The target is integration host factor subunit alpha from Methylosinus: MDAAVSRSTVTRDDLAHAIYARIPGLSRADAKALLDCAFEEMLSALTSGEDVRLRGFGTFRIRSKNARPGRNPKTGAAALISSRRVVVFKAASHLKSAVAASGASPVAGDSP

The starting design is a 76-residue, three-helix minibinder: SLREYVREQAEYMEESIRRIPPEHRGRLERVIRVFFRLARDEAADPGVSERLTLSAVLLGSVALYALRKRAARAAQ

Predicted starting complex, target first:
């Protein structure tokens, strides 16, 4: 019974199926559209530089990686890596405590 | 425990929605409630997938975030 069933990532299709099964009259396409709408709000906030704070779960933040010494493979000269934006996530302590108590294994989608 | 965590997050969700005027809640309210109900159901089952439970909490929280942002814009 090793965590074979727990190694796979929960997909958007898995969640849409659960929603579809629980709300009569809501099509799978409608469920997906509502999920996309929610993610668009989050992404819009992140790209504008605003933190997305999910109380009790964590905070998503965009960090701009300032120009860094990099390597131009053609010249070997120090080159500025173009500014890039990375999403960082800090889990709330309440979430971390709940996960630790359950003995849950780390999942790729939850890594900061 | 995960079950207690989900219960507490569901209570926060209820309070947050309660502060939003009903005319601004729309279909996102139903999606939020479904995700938190799914999370509670999954957390209560001894054979539960913790990843599904936590994913449901995450998506319910994102949808709640989106609802709060939309409601704030409507109030301006």

The site combines the target's hydrophobic side chains, including Leu15, Ile19, Phe39, Met42, Leu54, Phe57 and Phe60, with its charged Arg22, Glu41 and Glu50. All structures and binding outcomes here are computed; none is measured. Each variant is made from, and compared with, the best design so far, called the template.

Does Leu38→Trp, at a helix 2 residue grazing target Ala18 and Arg22, hurt or help binding? Neither, by prediction, so the template stays. Tryptophan rests against target Leu15, Ala18 and Arg22, suggesting room for bulk but little reward for it.

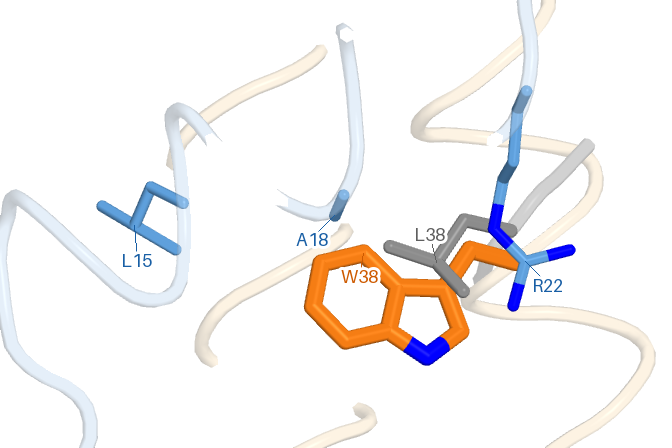
Leu38→Trp, with the old side chain gray, the new one orange, and target Leu15, Ala18 and Arg22 blue. Dashes in these pictures mark polar contacts in a single prediction; the text goes by what most predictions agree on, which may be fewer bonds.

Binder Arg40 has no lasting target contact, while Leu58 in helix 3 meets target Phe57 and Phe60. Does Arg40→Glu/Leu58→Phe make the binder stickier? Yes, it is predicted to be stickier, and both mutations enter the template. Glu40 also lacks a partner, while Phe58 keeps leucine's contacts and adds target Phe39 and Leu54. The ring may fill this hydrophobic patch more fully, but neither mutation is tested alone.

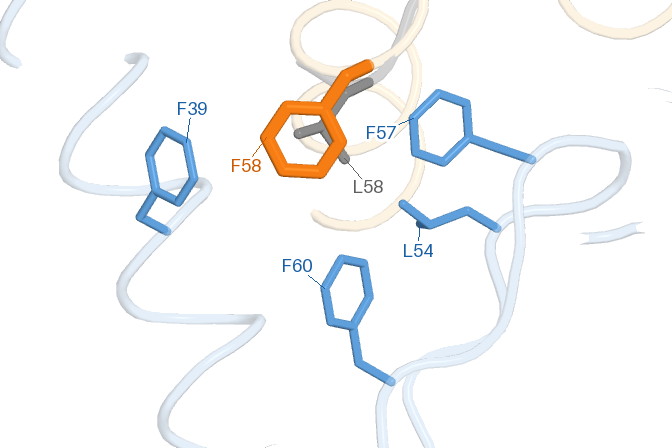
Leu58→Phe among target Phe39, Leu54, Phe57 and Phe60.

Does binding survive Tyr12→Asp, which removes a helix 1 ring lying against target Arg55? Yes, predicted binding is intact, though no better, and the template stays. Aspartate forms a salt bridge with that arginine while binder Arg70 loses its bridge to target Glu41, possibly an even trade.

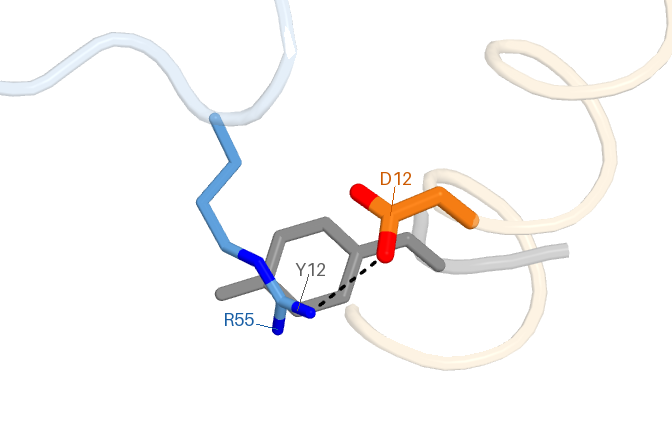
Tyr12→Asp beside target Arg55.

In helix 2, binder Phe35 touches target Ile19 and Leu35. How would Phe35→Leu change engagement? Modelled engagement is essentially unchanged, and the template keeps phenylalanine. Leucine retains only target Ile19, and binder Arg70 again loses its bridge, so the ring seems dispensable.

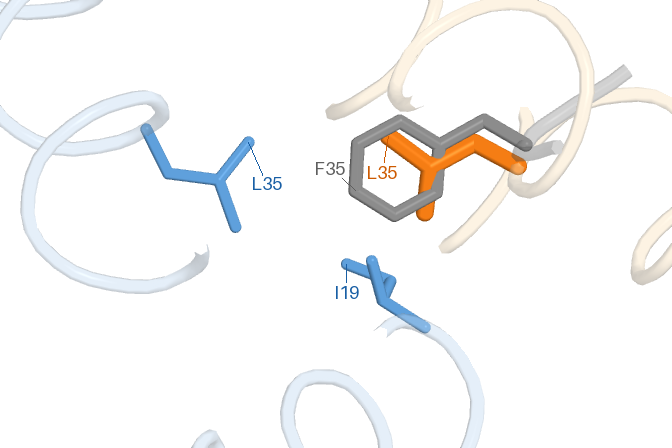
Phe35→Leu beside target Ile19 and Leu35.

In helix 3, binder Tyr65 lies against target Met42, Val52 and Leu54, and binder Lys69 pairs with target Glu50. Briefly, what does Tyr65→Ile/Lys69→Tyr do to binding? It greatly impairs predicted binding and is discarded. No reliable pose emerges, so new contacts cannot be read. Losing both the ring's reach and a charge pair may be responsible.

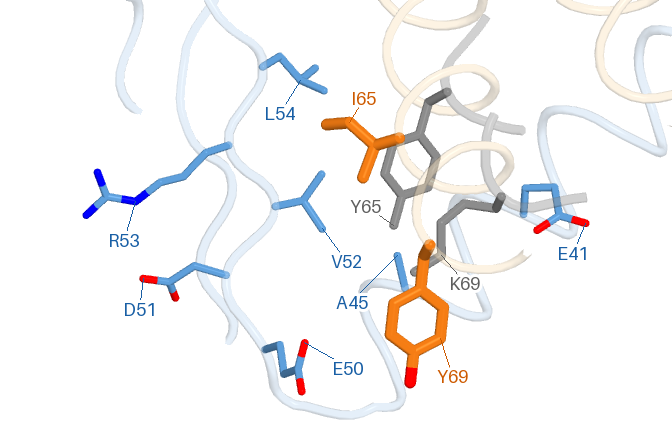
Tyr65→Ile/Lys69→Tyr near target Glu41, Glu50, Val52 and Leu54.

In helix 1, binder Tyr5 hydrogen-bonds to the backbone of target Gly56 and nestles against target His94, Leu95 and Ala98; binder Gln9 also touches that glycine. Does Tyr5→Val/Gln9→Phe hurt or help? It is predicted to hurt badly, and the template stays. The binder cannot be placed with confidence. Valine lacks tyrosine's hydroxyl and length, and phenylalanine might crowd the target backbone, but their effects cannot be separated.

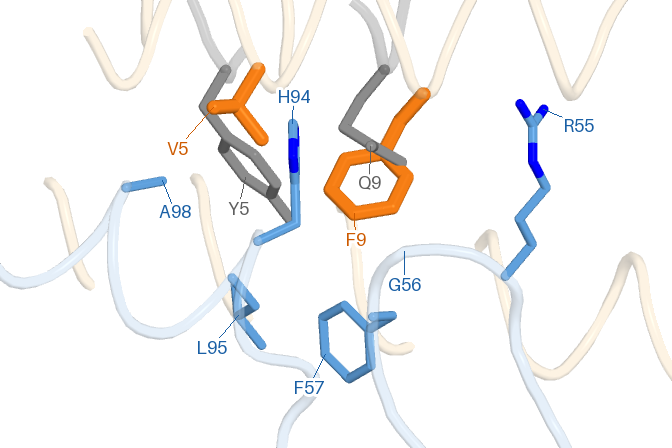
Tyr5→Val/Gln9→Phe near target Gly56, His94, Leu95 and Ala98.

Does Phe35→Tyr, adding a hydroxyl to the ring beside target Ile19 and Leu35, make the binder stickier? No, it is computed to be about equally sticky and is not kept. Tyrosine touches target Ile19 and hydrogen-bonds to the backbone of target Leu15. Binder Asp41 loses its salt bridge to target Arg22, perhaps offsetting that bond.

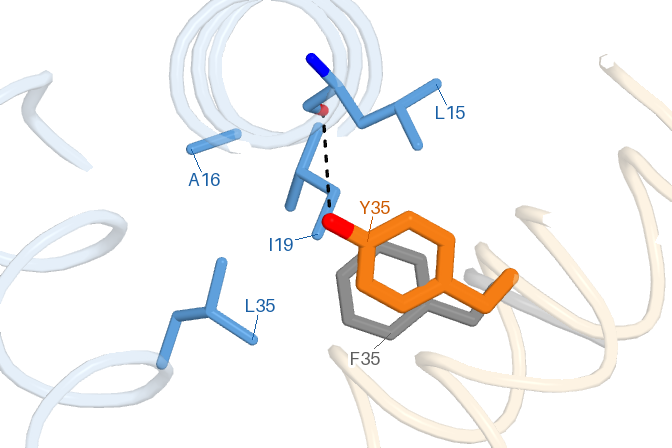
Phe35→Tyr with target Leu15, Ala16, Ile19 and Leu35.

Does binding survive Lys69→Arg, at the binder's salt bridge to target Glu50? Yes, predicted binding holds level, and lysine stays. Arginine bridges target Glu41 and Glu50, bonds to the Glu41 backbone and touches target Ala45. Binder Tyr65 gains contacts too, but binder Arg70 loses its bridge, so the arginines may be competing for target Glu41.

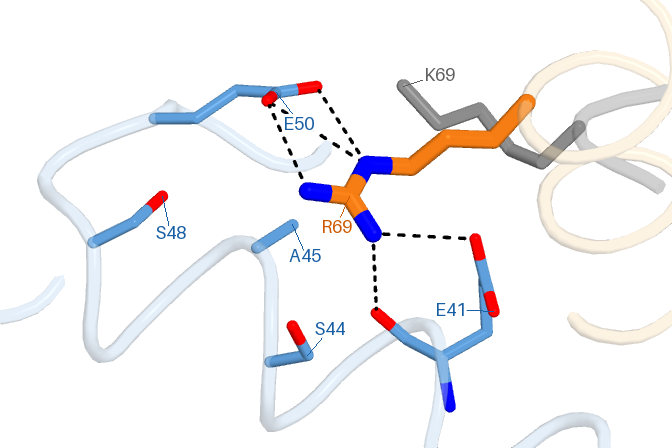
Lys69→Arg near target Glu41, Ala45 and Glu50.

How would Leu28→Phe, at a helix 2 contact with target Leu34, change engagement? It leaves predicted engagement about the same and is not adopted. The ring additionally reaches target Cys37, while binder Val34 parts from target Arg22. Contacts seem redistributed more than improved.

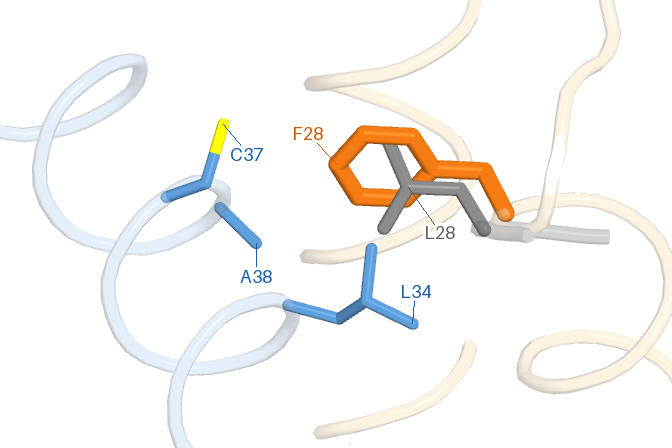
Leu28→Phe beside target Leu34, Cys37 and Ala38.

Binder Leu2, early in helix 1, only brushes target Ala98. Briefly, what does Leu2→Arg do to binding? It has no appreciable predicted effect, and the template stays. Arginine finds no stable partner, suggesting a peripheral position, although binder Val57 loses touch with target Phe57.

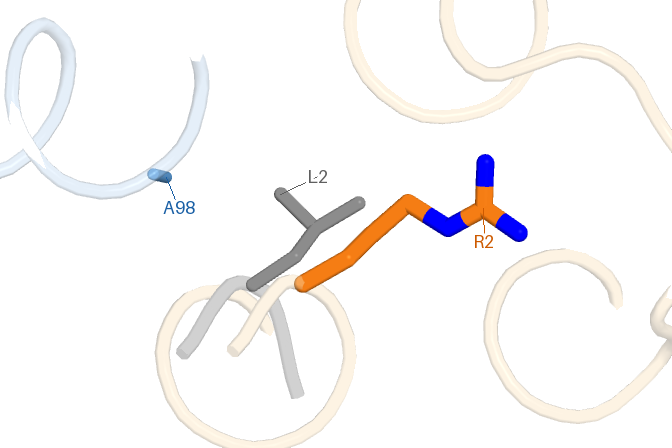
Leu2→Arg near target Ala98.

Does Tyr65→Arg, replacing the ring against target Met42, Val52 and Leu54, hurt or help? It helps predicted binding and joins the template. Arginine still lies along target Val52 and Leu54, adding a salt bridge to target Glu50 and a hydrogen bond to the backbone of target Asp51. Its long stem and charged tip probably suit this boundary between nonpolar and acidic surface, though helix 2 contacts also shift.

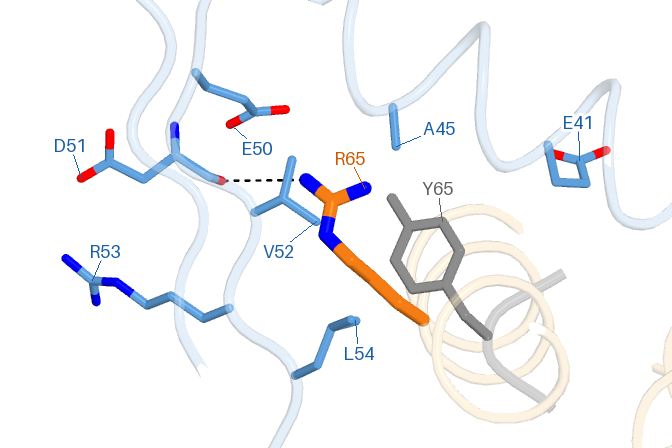
Tyr65→Arg with target Glu50, Asp51, Val52 and Leu54.

Binder Phe35 now touches target Ile19, Leu35 and Ala38; binder Arg37 meets target Ile23 and Pro24; and binder Phe58 sits among target Met42, Leu54, Phe57 and Phe60. Does Phe35→Leu/Arg37→Ala/Phe58→Met make the binder stickier? No, it is modelled as about equally sticky, and the template stays. Leucine and alanine only skim the target, while methionine keeps all the ring's partners except Leu54. Gains elsewhere, including a bridge from binder Asp41 to target Arg22, may compensate.

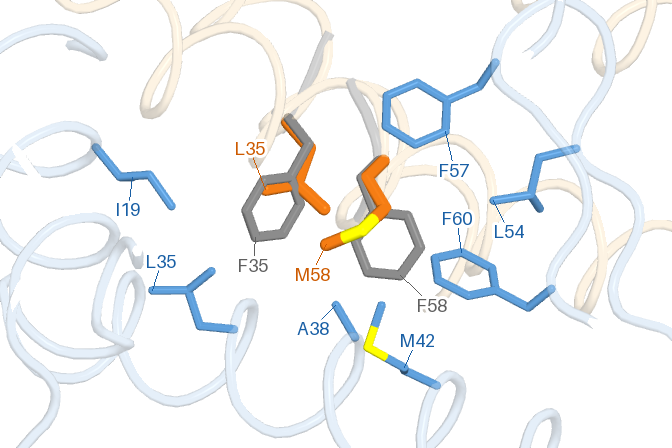
Phe58→Met and Phe35→Leu with target Ile19, Leu35, Met42, Phe57 and Phe60.

Binder Phe35 faces the patch around target Ile19, the binder's loop residue Asp45 pairs with target Arg22, and its helix 3 residue Ala66 touches target Glu41. Does binding survive Phe35→Lys/Asp45→Glu/Ala66→Ser intact? No, predicted binding weakens sharply, and the variant is dropped. There is no dependable pose to inspect. Burying lysine's charge among hydrophobic residues is a plausible cause, though the other mutations may contribute.

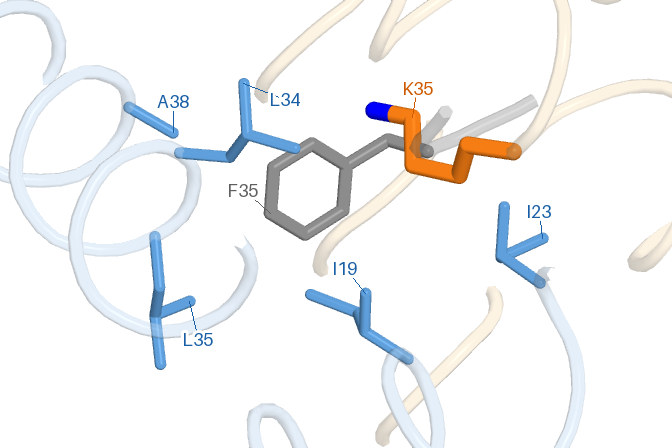
Phe35→Lys, laid onto the template's pose, near target Ile19, Ile23, Leu34, Leu35 and Ala38.

In helix 2, binder Arg30 leans on target Leu34 and binder Glu42 bridges to target Arg22; in helix 3, binder Arg51 grazes target Arg7 and Val10. How would Arg30→Pro/Glu42→Leu/Arg51→Ala change engagement? It strengthens predicted engagement, and all three enter the template. Pro30 and Ala51 make only glancing contact, while Leu42 lies against target Arg22, which now pairs with binder Asp41. Binder Leu38 takes over from Val34 against target Ile19, and binder Leu52 reaches target Val10. Repacking or less repulsion near target Arg7 could explain the gain, but no single mutation can be credited.

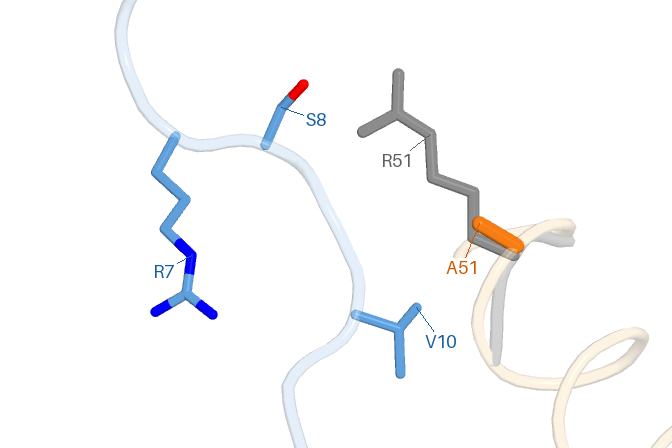
Arg51→Ala near target Arg7, Ser8 and Val10.

The binder's own Glu50, in helix 3, hydrogen-bonds to target Ser102, and its Phe58 touches target Met42, Leu54, Phe57 and Phe60. Briefly, what does Glu50→Pro/Phe58→Leu do to binding? It has essentially no computed effect, and the template stays. Proline has no steady partner, and leucine keeps only the two target phenylalanines. The contacts do not explain this tolerance, which cautions against crediting the earlier gain to Phe58 alone.

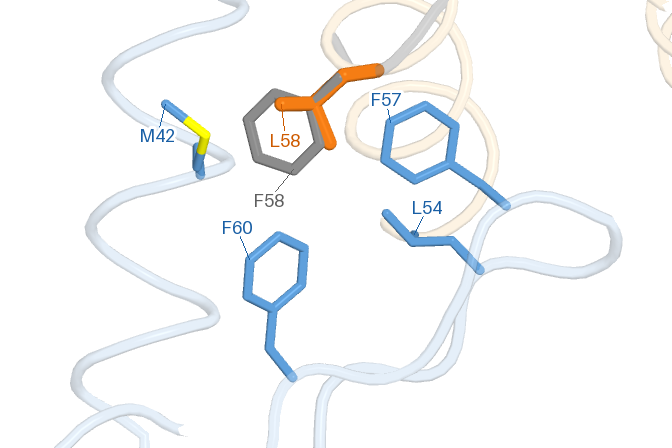
Phe58→Leu among target Met42, Leu54, Phe57 and Phe60.

Does Pro30→Phe, where helix 2 just reaches target Leu34, hurt or help? Neither, by prediction, and proline stays. The ring settles against target Leu26 and Leu34 while binder Leu28 loses contact with target Glu41, perhaps cancelling any benefit.

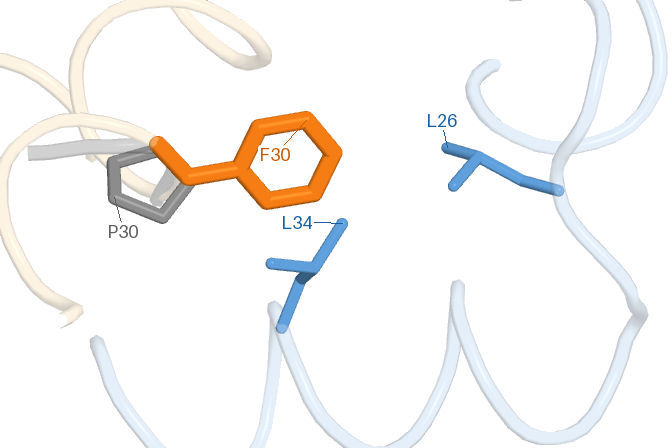
Pro30→Phe beside target Leu26 and Leu34.

The best design carries Arg30→Pro/Arg40→Glu/Glu42→Leu/Arg51→Ala/Leu58→Phe/Tyr65→Arg. Its interface is modelled with confidence, and it is predicted to bind far better than the start: SLREYVREQAEYMEESIRRIPPEHRGRLEPVIRVFFRLAEDLAADPGVSEALTLSAVFLGSVALRALRKRAARAAQ

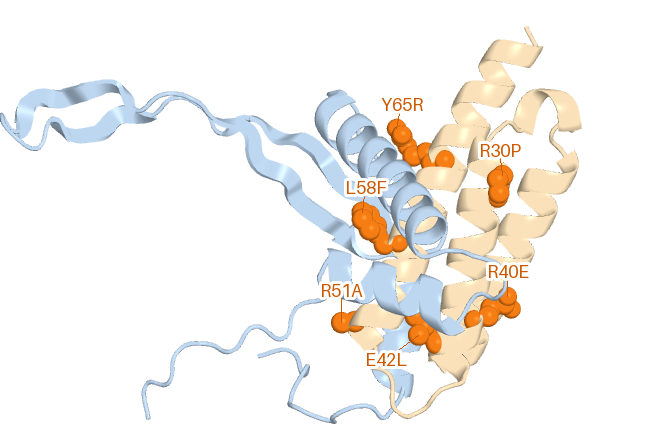
The final complex, with the target pale blue, the binder pale orange and side chains that differ from the start as orange spheres.

The predictions favor a hydrophobic center bordered by matching charges. Binder position 58 suits a sizeable nonpolar side chain against target Phe57 and Phe60; phenylalanine, methionine and leucine all serve in the combinations tried. Position 35 accepts phenylalanine, leucine or tyrosine against target Ile19. The clearest single gain is arginine at 65, spanning target Val52, Leu54 and Glu50. Around this center, binder Lys69 and Arg70 pair with target Glu50 and Glu41, binder Asp41, Leu42 and Asp45 surround target Arg22, and binder Tyr5 bonds to the backbone of target Gly56.

The predictions argue against replacing Tyr5 and Gln9 with hydrophobic residues, shortening position 65 while removing the charge at 69, or putting a charge at 35, though each warning rests on combined mutations. Extra bulk at binder positions 28, 30 or 38 adds local contacts without improving predicted binding.